Shaping a nanobody against a DUF1292 protein

The target is a DUF1292 domain-containing protein from Eubacteriales, possibly just one domain of it. Our starting binder is a 120-residue nanobody that the modelling cannot place on the target with confidence. All the structures here, and every gain, loss or lack of effect, are computed estimates rather than measurements.

Target sequence: MLEIKTSSGFEIEINEQVLDNMELIDALSELEDNEFAISKVTLLVLGKEGKKRLYDHLRREDGTVPVQKVADEIGEIFTSQTGEAGKN

Starting nanobody: DVQLVESGGGLVQAGGSLGLSCAASGTIVVNLKSGWYRQAPGKQREMVATSSIFRPPKYADSAKGRFTISRDNAKNTVYLQMNSLKPEDTAVYYCNYFVLTPSGRIGDYWGQGTQVTVSS

Structure prediction before any mutation:
Amino acid sequence: MLEIKTSSGFEIEINEQVLDNMELIDALSELEDNEFAISKVTLLVLGKEGKKRLYDHLRREDGTVPVQKVADEIGEIFTSQTGEAGKN
Amino acid sequence: DVQLVESGGGLVQAGGSLGLSCAASGTIVVNLKSGWYRQAPGKQREMVATSSIFRPPKYADSAKGRFTISRDNAKNTVYLQMNSLKPEDTAVYYCNYFVLTPSGRIGDYWGQGTQVTVSS
């Protein structure tokens, strides 16, 4: 399990095997030309409960969840993991 | 393994233009994020431009309006077009990729750098 805390303060534990998943790879490839695939990527990375927690973390007073902020959080999760493991 | 090679650096007069490129060797499944960073002598490395599948390109304030990051996925190459160059842009420019490789790992790779020198 990987413990992650993003710069916005969102905290979650992620199963390392989430990254070794062809469905996630497919969704990431789709995201290159379909920005709406971010919803699928979020579910595959965080799971149903994790996705709900992220949305609640980012939710505005009017009840809406900013799409770009979700995408930013997911991107930070990916880059924070590899930054620790692959840096020299 | 993924190896990055920068090219396009050199000497240019103030007001001129240079195009940098960063080609990745090896097999990449997805290029999640790429960026250009620079380091002048005696200074810390700083972000110049980044591009990712998660958000529109982001630029340092010093680069906005003058520099453009772009990519060609068919060639596994990322570019930085630099216009209206100034002496303070003089630095070694590094490219950086965050990629998913066929081994199922996310890697953070850096090039060796290319020198850009802007004379007044």
């Amino acid at each position: 399990m990987l413990e992650i805390k993003t710069s916005s303060g969102f905290e979650i534990e992620i199963n390392e095997q989430v990254l070794d998943n062809m469905e996630l790879i497919d969704a990431l490839s789709e995201l290159e030309d379909n920005e709406f695939a971010i919803s699928k990527v979020t579910l595959l990375v965080l799971g149903k409960e994790g996705k709900k927690r992220l949305y609640d973390h980012l939710r505005r007073e009017d009840g809406t969840v900013p799409v770009q902020k979700v995408a930013d959080e997911i991107g930070e999760i990916f880059t924070s993991q590899t930054g620790e493991a692959g840096k020299n | 393994d993924v190896q990055l090679v920068e090219s396009g650096g050199g000497l240019v007069q103030a007001g001129g233009s240079l195009g940098l490129s960063c080609a990745a060797s090896g097999t990449i499944v997805v290029n999640l994020k790429s960026g250009w960073y620079r380091q002048a002598p005696g200074k810390q490395r700083e972000m110049v431009a980044t591009s990712s599948i998660f958000r529109p390109p982001k630029y340092a304030d010093s680069a906005k309006g003058r520099f453009t990051i772009s990519r060609d996925n068919a060639k596994n190459t990322v570019y930085l077009q630099m216009n209206s160059l100034k002496p303070e842009d003089t630095a070694v420019y590094y490219c950086n990729y965050f990629v998913l490789t066929p081994s199922g790992r996310i890697g953070d790779y850096w090039g060796q750098g290319t020198q850009v020198t802007v004379s007044s």

Residues are numbered sequentially along each chain, not by an antibody scheme. Mutations are always in the nanobody, and each mutant is built from and compared with the working design, the best one so far.

1. What happens with I53K in CDR2, plus F98Y and I106T in CDR3? Predicted affinity decreases, so the starting design stays. All three side chains become more polar, but neither version has a reliable pose from which to explain the result.

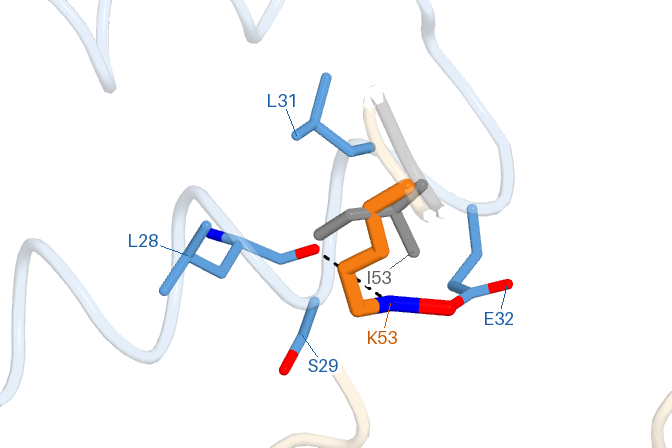
I53K near target L28, S29, L31 and E32, with the old side chain gray, the new one orange and target residues blue. Throughout, dashed lines are the polar contacts of just the one model drawn; some don't hold up in repeat predictions, and the text doesn't count them.

2. How do F54L in CDR2 and I106L in CDR3 fare? The pair is predicted to be harmful and is dropped. Both positions remain hydrophobic, and the placement remains too uncertain to suggest a cause.

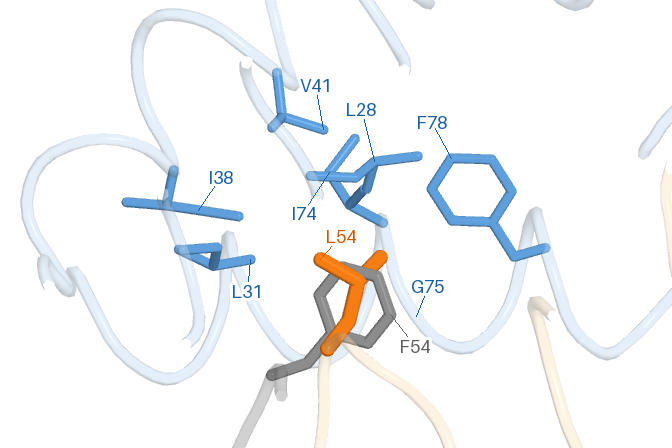
F54L with target L28, L31, I74 and F78.

3. What about R55S in CDR2 with F98D in CDR3? Predicted affinity increases greatly, making this the working design. A credible pose emerges: D98 rests against target T79 and S80, hydrogen-bonds to the S80 backbone and forms a salt bridge with target K87. S55 only grazes target Q68 and D72. An acid plausibly suits this polar patch better than an aromatic ring, though either mutation could contribute.

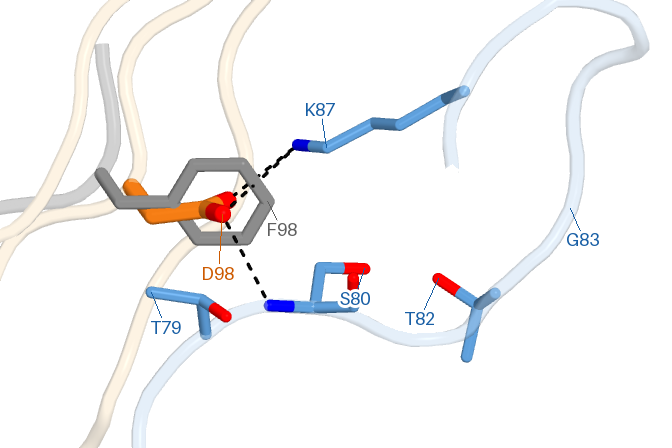
F98D with target T79, S80 and K87.

4. How does CDR3 take D98A and I106L? This mutant is expected to be a weaker binder and is set aside. L106 keeps isoleucine's contact with target F78 and adds L19 and Q81. Alanine, however, gives up the hydrogen bond and salt bridge and merely brushes target T82, which probably outweighs that gain.

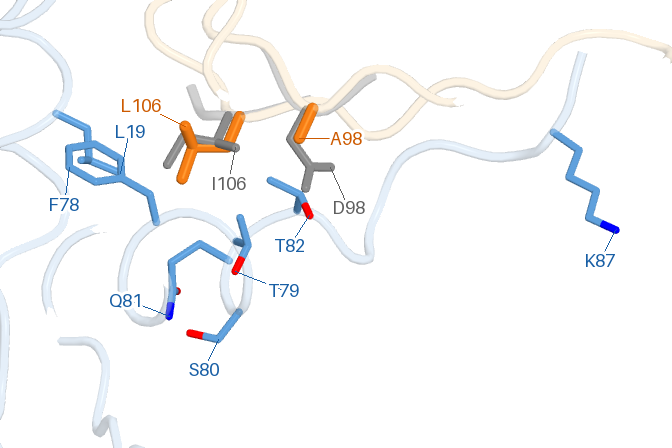
I106L and D98A with target L19, F78, T82 and K87.

5. And if I106L comes with G104S, also in CDR3? The combination is expected to enhance affinity and becomes the working design. Where glycine hardly reached target L19, serine sits against L19 and D20. L106 touches target L19 as well as F78. A snugger fit around L19 may explain the gain, but the two contributions cannot be separated.

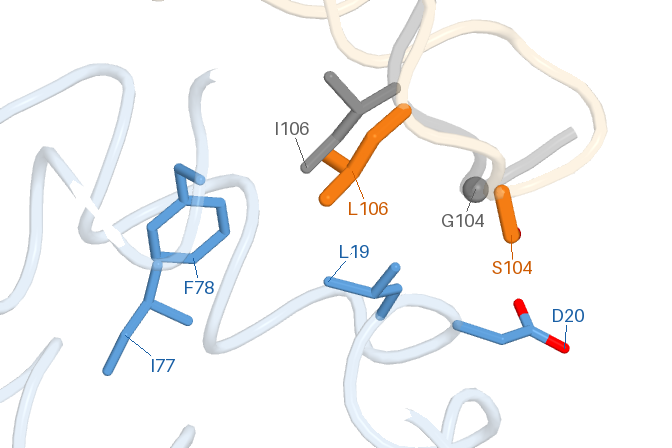
I106L and G104S with target L19, D20 and F78.

6. What do F54L, S104T and L106R do together? Predicted affinity decreases sharply and the pose becomes uncertain, so none is kept. In the working design, F54 nestles among target L28, L31, I74, G75 and F78, while its backbone hydrogen-bonds to Q68. Leucine may fill that space poorly, and arginine at 106 brings charge to a greasy spot. Threonine also adds bulk where serine met target D20.

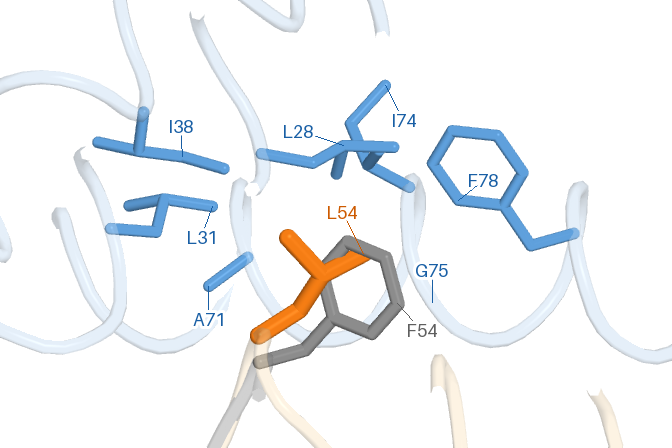
F54L with target L28, L31, I74, G75 and F78.

7. What is the effect of F54G with S104M? They are expected to hurt badly and are discarded. Again there is no dependable pose. Glycine removes the ring from the target's hydrophobic patch, a likely cost, while methionine puts a long nonpolar chain in place of the serine beside target D20.

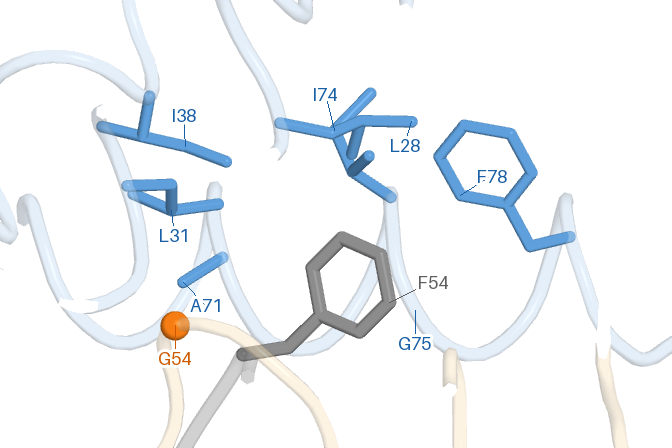
F54G with target L28, L31, I74 and F78.

8. What comes of K33R in CDR1, with P102S and G107T in CDR3? The trio is predicted to be helpful and joins the working design. Like lysine, R33 lies against target T79, but it adds a salt bridge to target E84, despite being near the positive K87. Position 102 makes no lasting contact either way, and T107 skims target T82. D98 gains a hydrogen bond to T82 and L106 reaches target Q81, while nanobody Y37 and R45 lose target G86 and L100 loses target I25. The new bonds plausibly outweigh these losses.

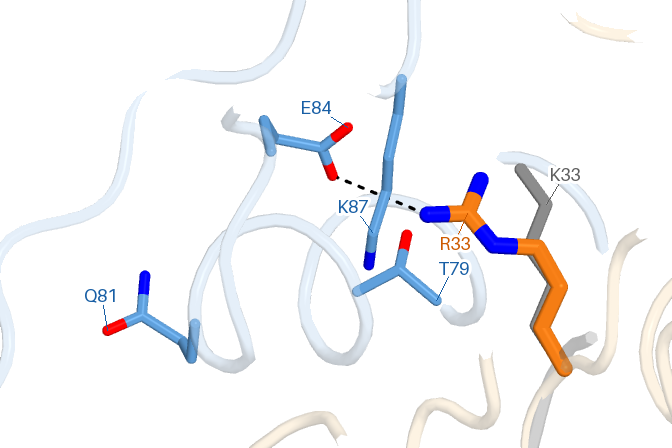
K33R with target T79, E84 and K87.

9. How does R33E do alongside N96Y and S104P in CDR3? The set is expected to reduce affinity and is left behind. E33 trades the salt bridge with target E84 for one with K87, while nanobody D108 loses its own bridge to that lysine. Y96 still touches K87 but lacks asparagine's hydrogen bond, and proline lacks the one S104 now makes to target D20. One new ion pair apparently cannot cover the losses.

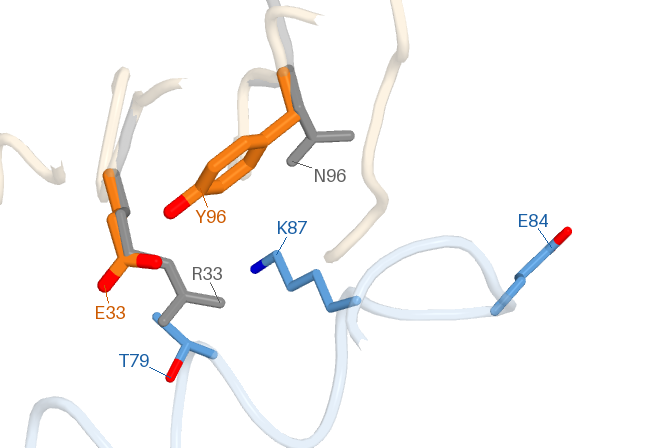
R33E and N96Y with target T79, E84 and K87.

10. Where do I53L, F54M and T107N lead? To what is expected to be a much weaker binder, so the working design stands. L53 keeps target L28, L31 and E32, and N107 remains peripheral. M54 loses target L28 and G75 but picks up I38 and A71. S55 gains a hydrogen bond to target D72, while R33 loses its E84 bridge. A flexible methionine may seat the loop less well than a flat ring.

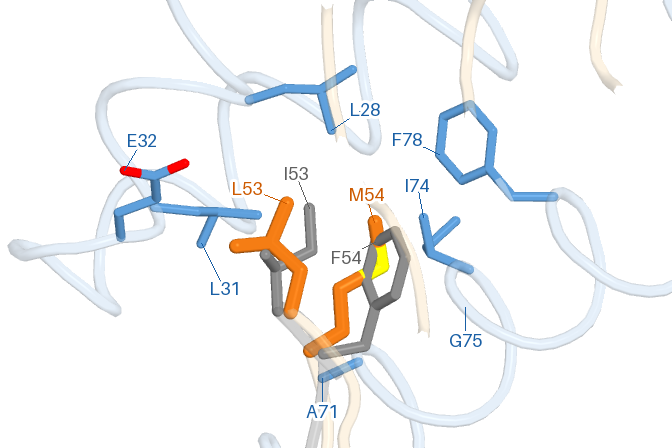
F54M and I53L with target L28, L31, E32 and F78.

11. What if CDR3 carries D98V, T107G and D108E? Predicted affinity decreases steeply, and we keep none of them. Valine still touches target T79 and T82 but can form neither aspartate's hydrogen bond nor its bridge to K87. E108 loses target K87 despite keeping its charge, suggesting that length matters too. R33's bridge and Y37's contact with K87 also go, while position 107 still just brushes T82.

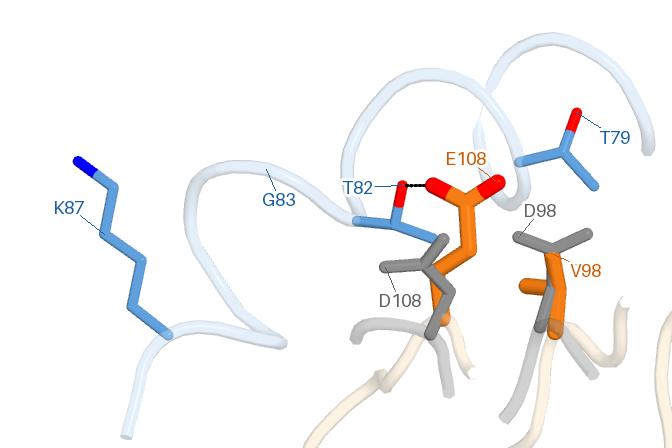
D98V and D108E with target T79, T82 and K87.

12. How about two glycines, S104G and T107G? They are predicted to be very harmful and are rejected. G104 loses the hydrogen bond to target D20 and makes only glancing contact there, while position 107 stays marginal. The missing hydroxyl and a floppier CDR3 could both matter.

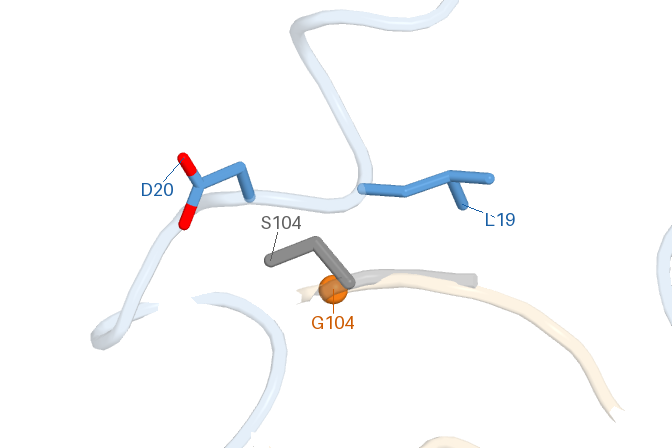
S104G with target L19 and D20.

13. What do V29L and R33G do in CDR1? They are expected to reduce affinity substantially, so neither stays. Leucine retains valine's contact with target I25, which nanobody V30 and L100 now also touch. G33 loses both target T79 and the E84 salt bridge, the likelier source of the damage.

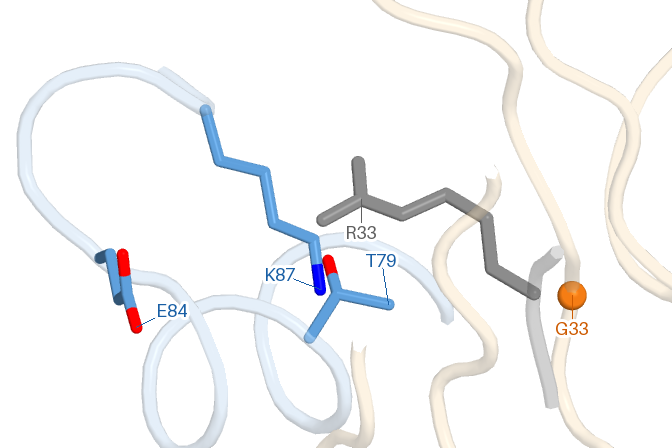
R33G with target T79, E84 and K87.

14. Do V99I and T107N in CDR3 change anything? Predicted affinity decreases, and the working design is retained. Both original residues only skim target T82; N107 still does, and I99 has no consistent contact. Such small differences do not explain the outcome.

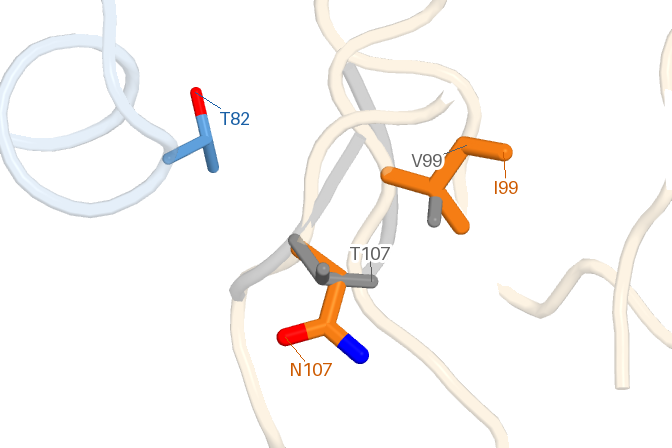
T107N and V99I with target T82.

15. What about V30F in CDR1, with S104K and T107A? This mutant is expected to bind more weakly and is passed over. F30 extends from target L28 to S29 and E32, and A107 stays marginal. K104 touches target L19 and D20 but replaces serine's hydrogen bond with no salt bridge, and D98 loses its packing against target T82. Broader contact does not guarantee a better fit.

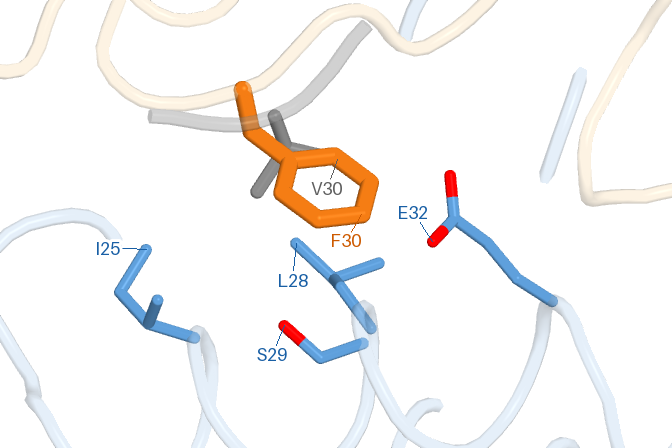
V30F with target L28, S29 and E32.

16. How do R33K, S55T and T107R play out? They are expected to hurt and are not adopted. Lysine keeps target T79 but misses E84, hinting that arginine's longer, forked side chain matters beyond its charge. T55 sits closer against target D72, yet neighboring F54 loses its backbone hydrogen bond to target Q68. R107 adds no real contact.

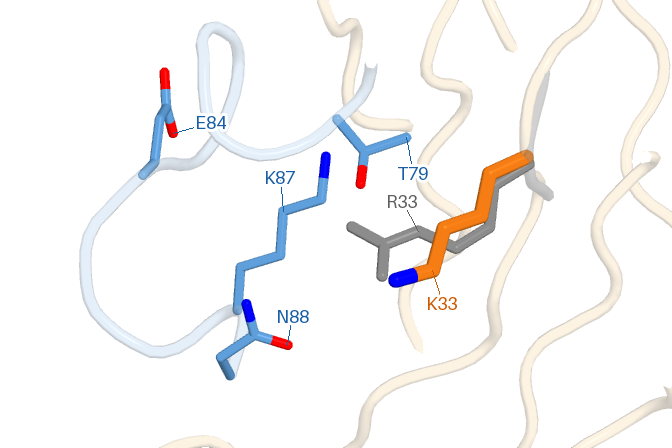
R33K with target T79, E84 and K87.

17. What follows from S55A and D98L? A large decrease in predicted affinity, so both are dropped. Alanine grazes target Q68 and D72 much as serine did. L98 holds only target T79, losing T82 and K87, and R33 loses its contacts too. As with alanine and valine at 98, the missing carboxylate looks like the problem.

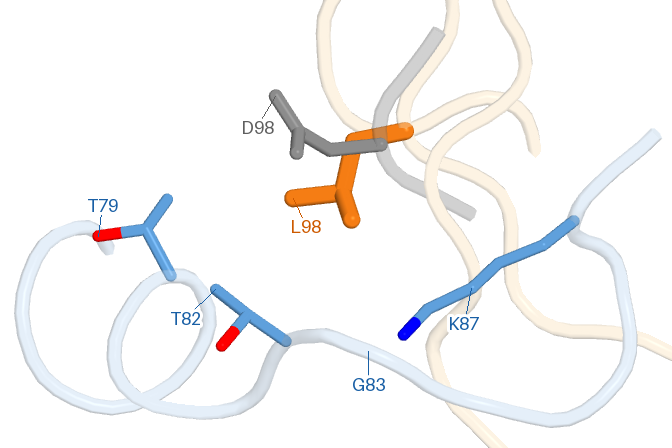
D98L with target T79, T82 and K87.

18. How does the nanobody respond to L32R in CDR1 and D108T? The pair is predicted to be strongly harmful, leaves the pose unresolved and is discarded. Nanobody L32 had rested on target L28 and F78, an unlikely home for a charge. Threonine also removes the acid that paired with target K87, so either could be responsible.

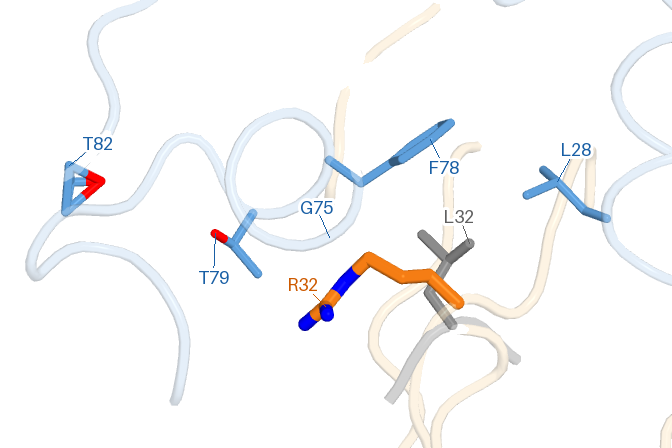
L32R with target L28 and F78.

19. What is the result of F54N with L106F? The mutant is expected to be a far weaker binder, with no trustworthy pose, and the working design remains. Asparagine is small and polar for the hydrophobic site F54 occupied, while phenylalanine may crowd the space leucine filled beside target L19, F78 and Q81.

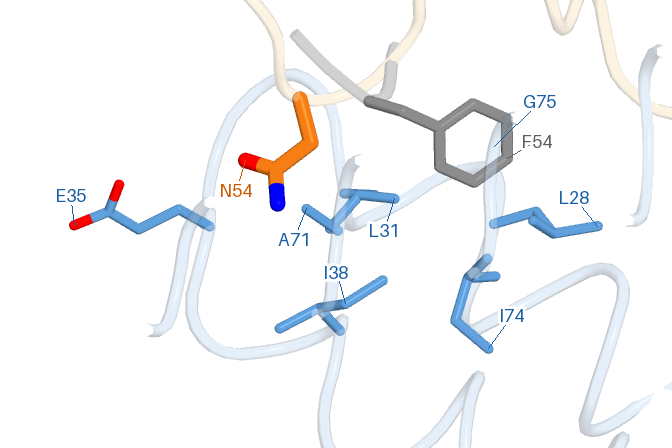
F54N, with the mutant laid onto the earlier design's pose, near target L28, L31 and I74.

The best design overall is mutant 8, carrying K33R, R55S, F98D, P102S, G104S, I106L and G107T. It has a confidently modelled interface and is expected to be a much stronger binder than the start.

Final nanobody: DVQLVESGGGLVQAGGSLGLSCAASGTIVVNLRSGWYRQAPGKQREMVATSSIFSPPKYADSAKGRFTISRDNAKNTVYLQMNSLKPEDTAVYYCNYDVLTSSSRLTDYWGQGTQVTVSS

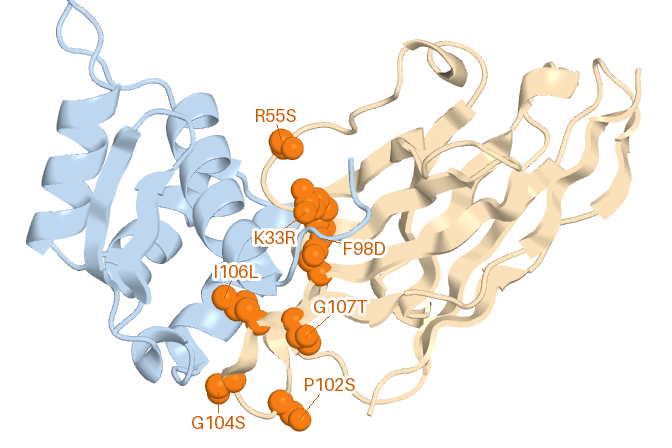
The final complex, with the target pale blue, the nanobody pale orange and side chains that differ from the start as orange spheres.

So what does this target want? The predictions favor hydrophobic side chains over its helical face around L28, L31, I74 and F78, with the nanobody's F54 at the center, supported by L32, I53 and L106. At the rim, framework R71 and N73 engage target E32, and a small hydroxyl-bearing S104 meets target D20.

Around the target's C-terminal loop, they favor well-placed polar groups: aspartates at 98 and 108 and asparagine at 96 for target K87, and arginine at 33 for target E84. Framework Y37 and W110 also lie against K87.

The changes to avoid are replacing the ring at 54, putting charge at 32 or 106, making 98 nonpolar, and giving up R33 or S104. Even swaps that preserve charge can lose a modelled salt bridge. Because every mutant combines several mutations, these preferences are inferences, firmest where several mutants agree.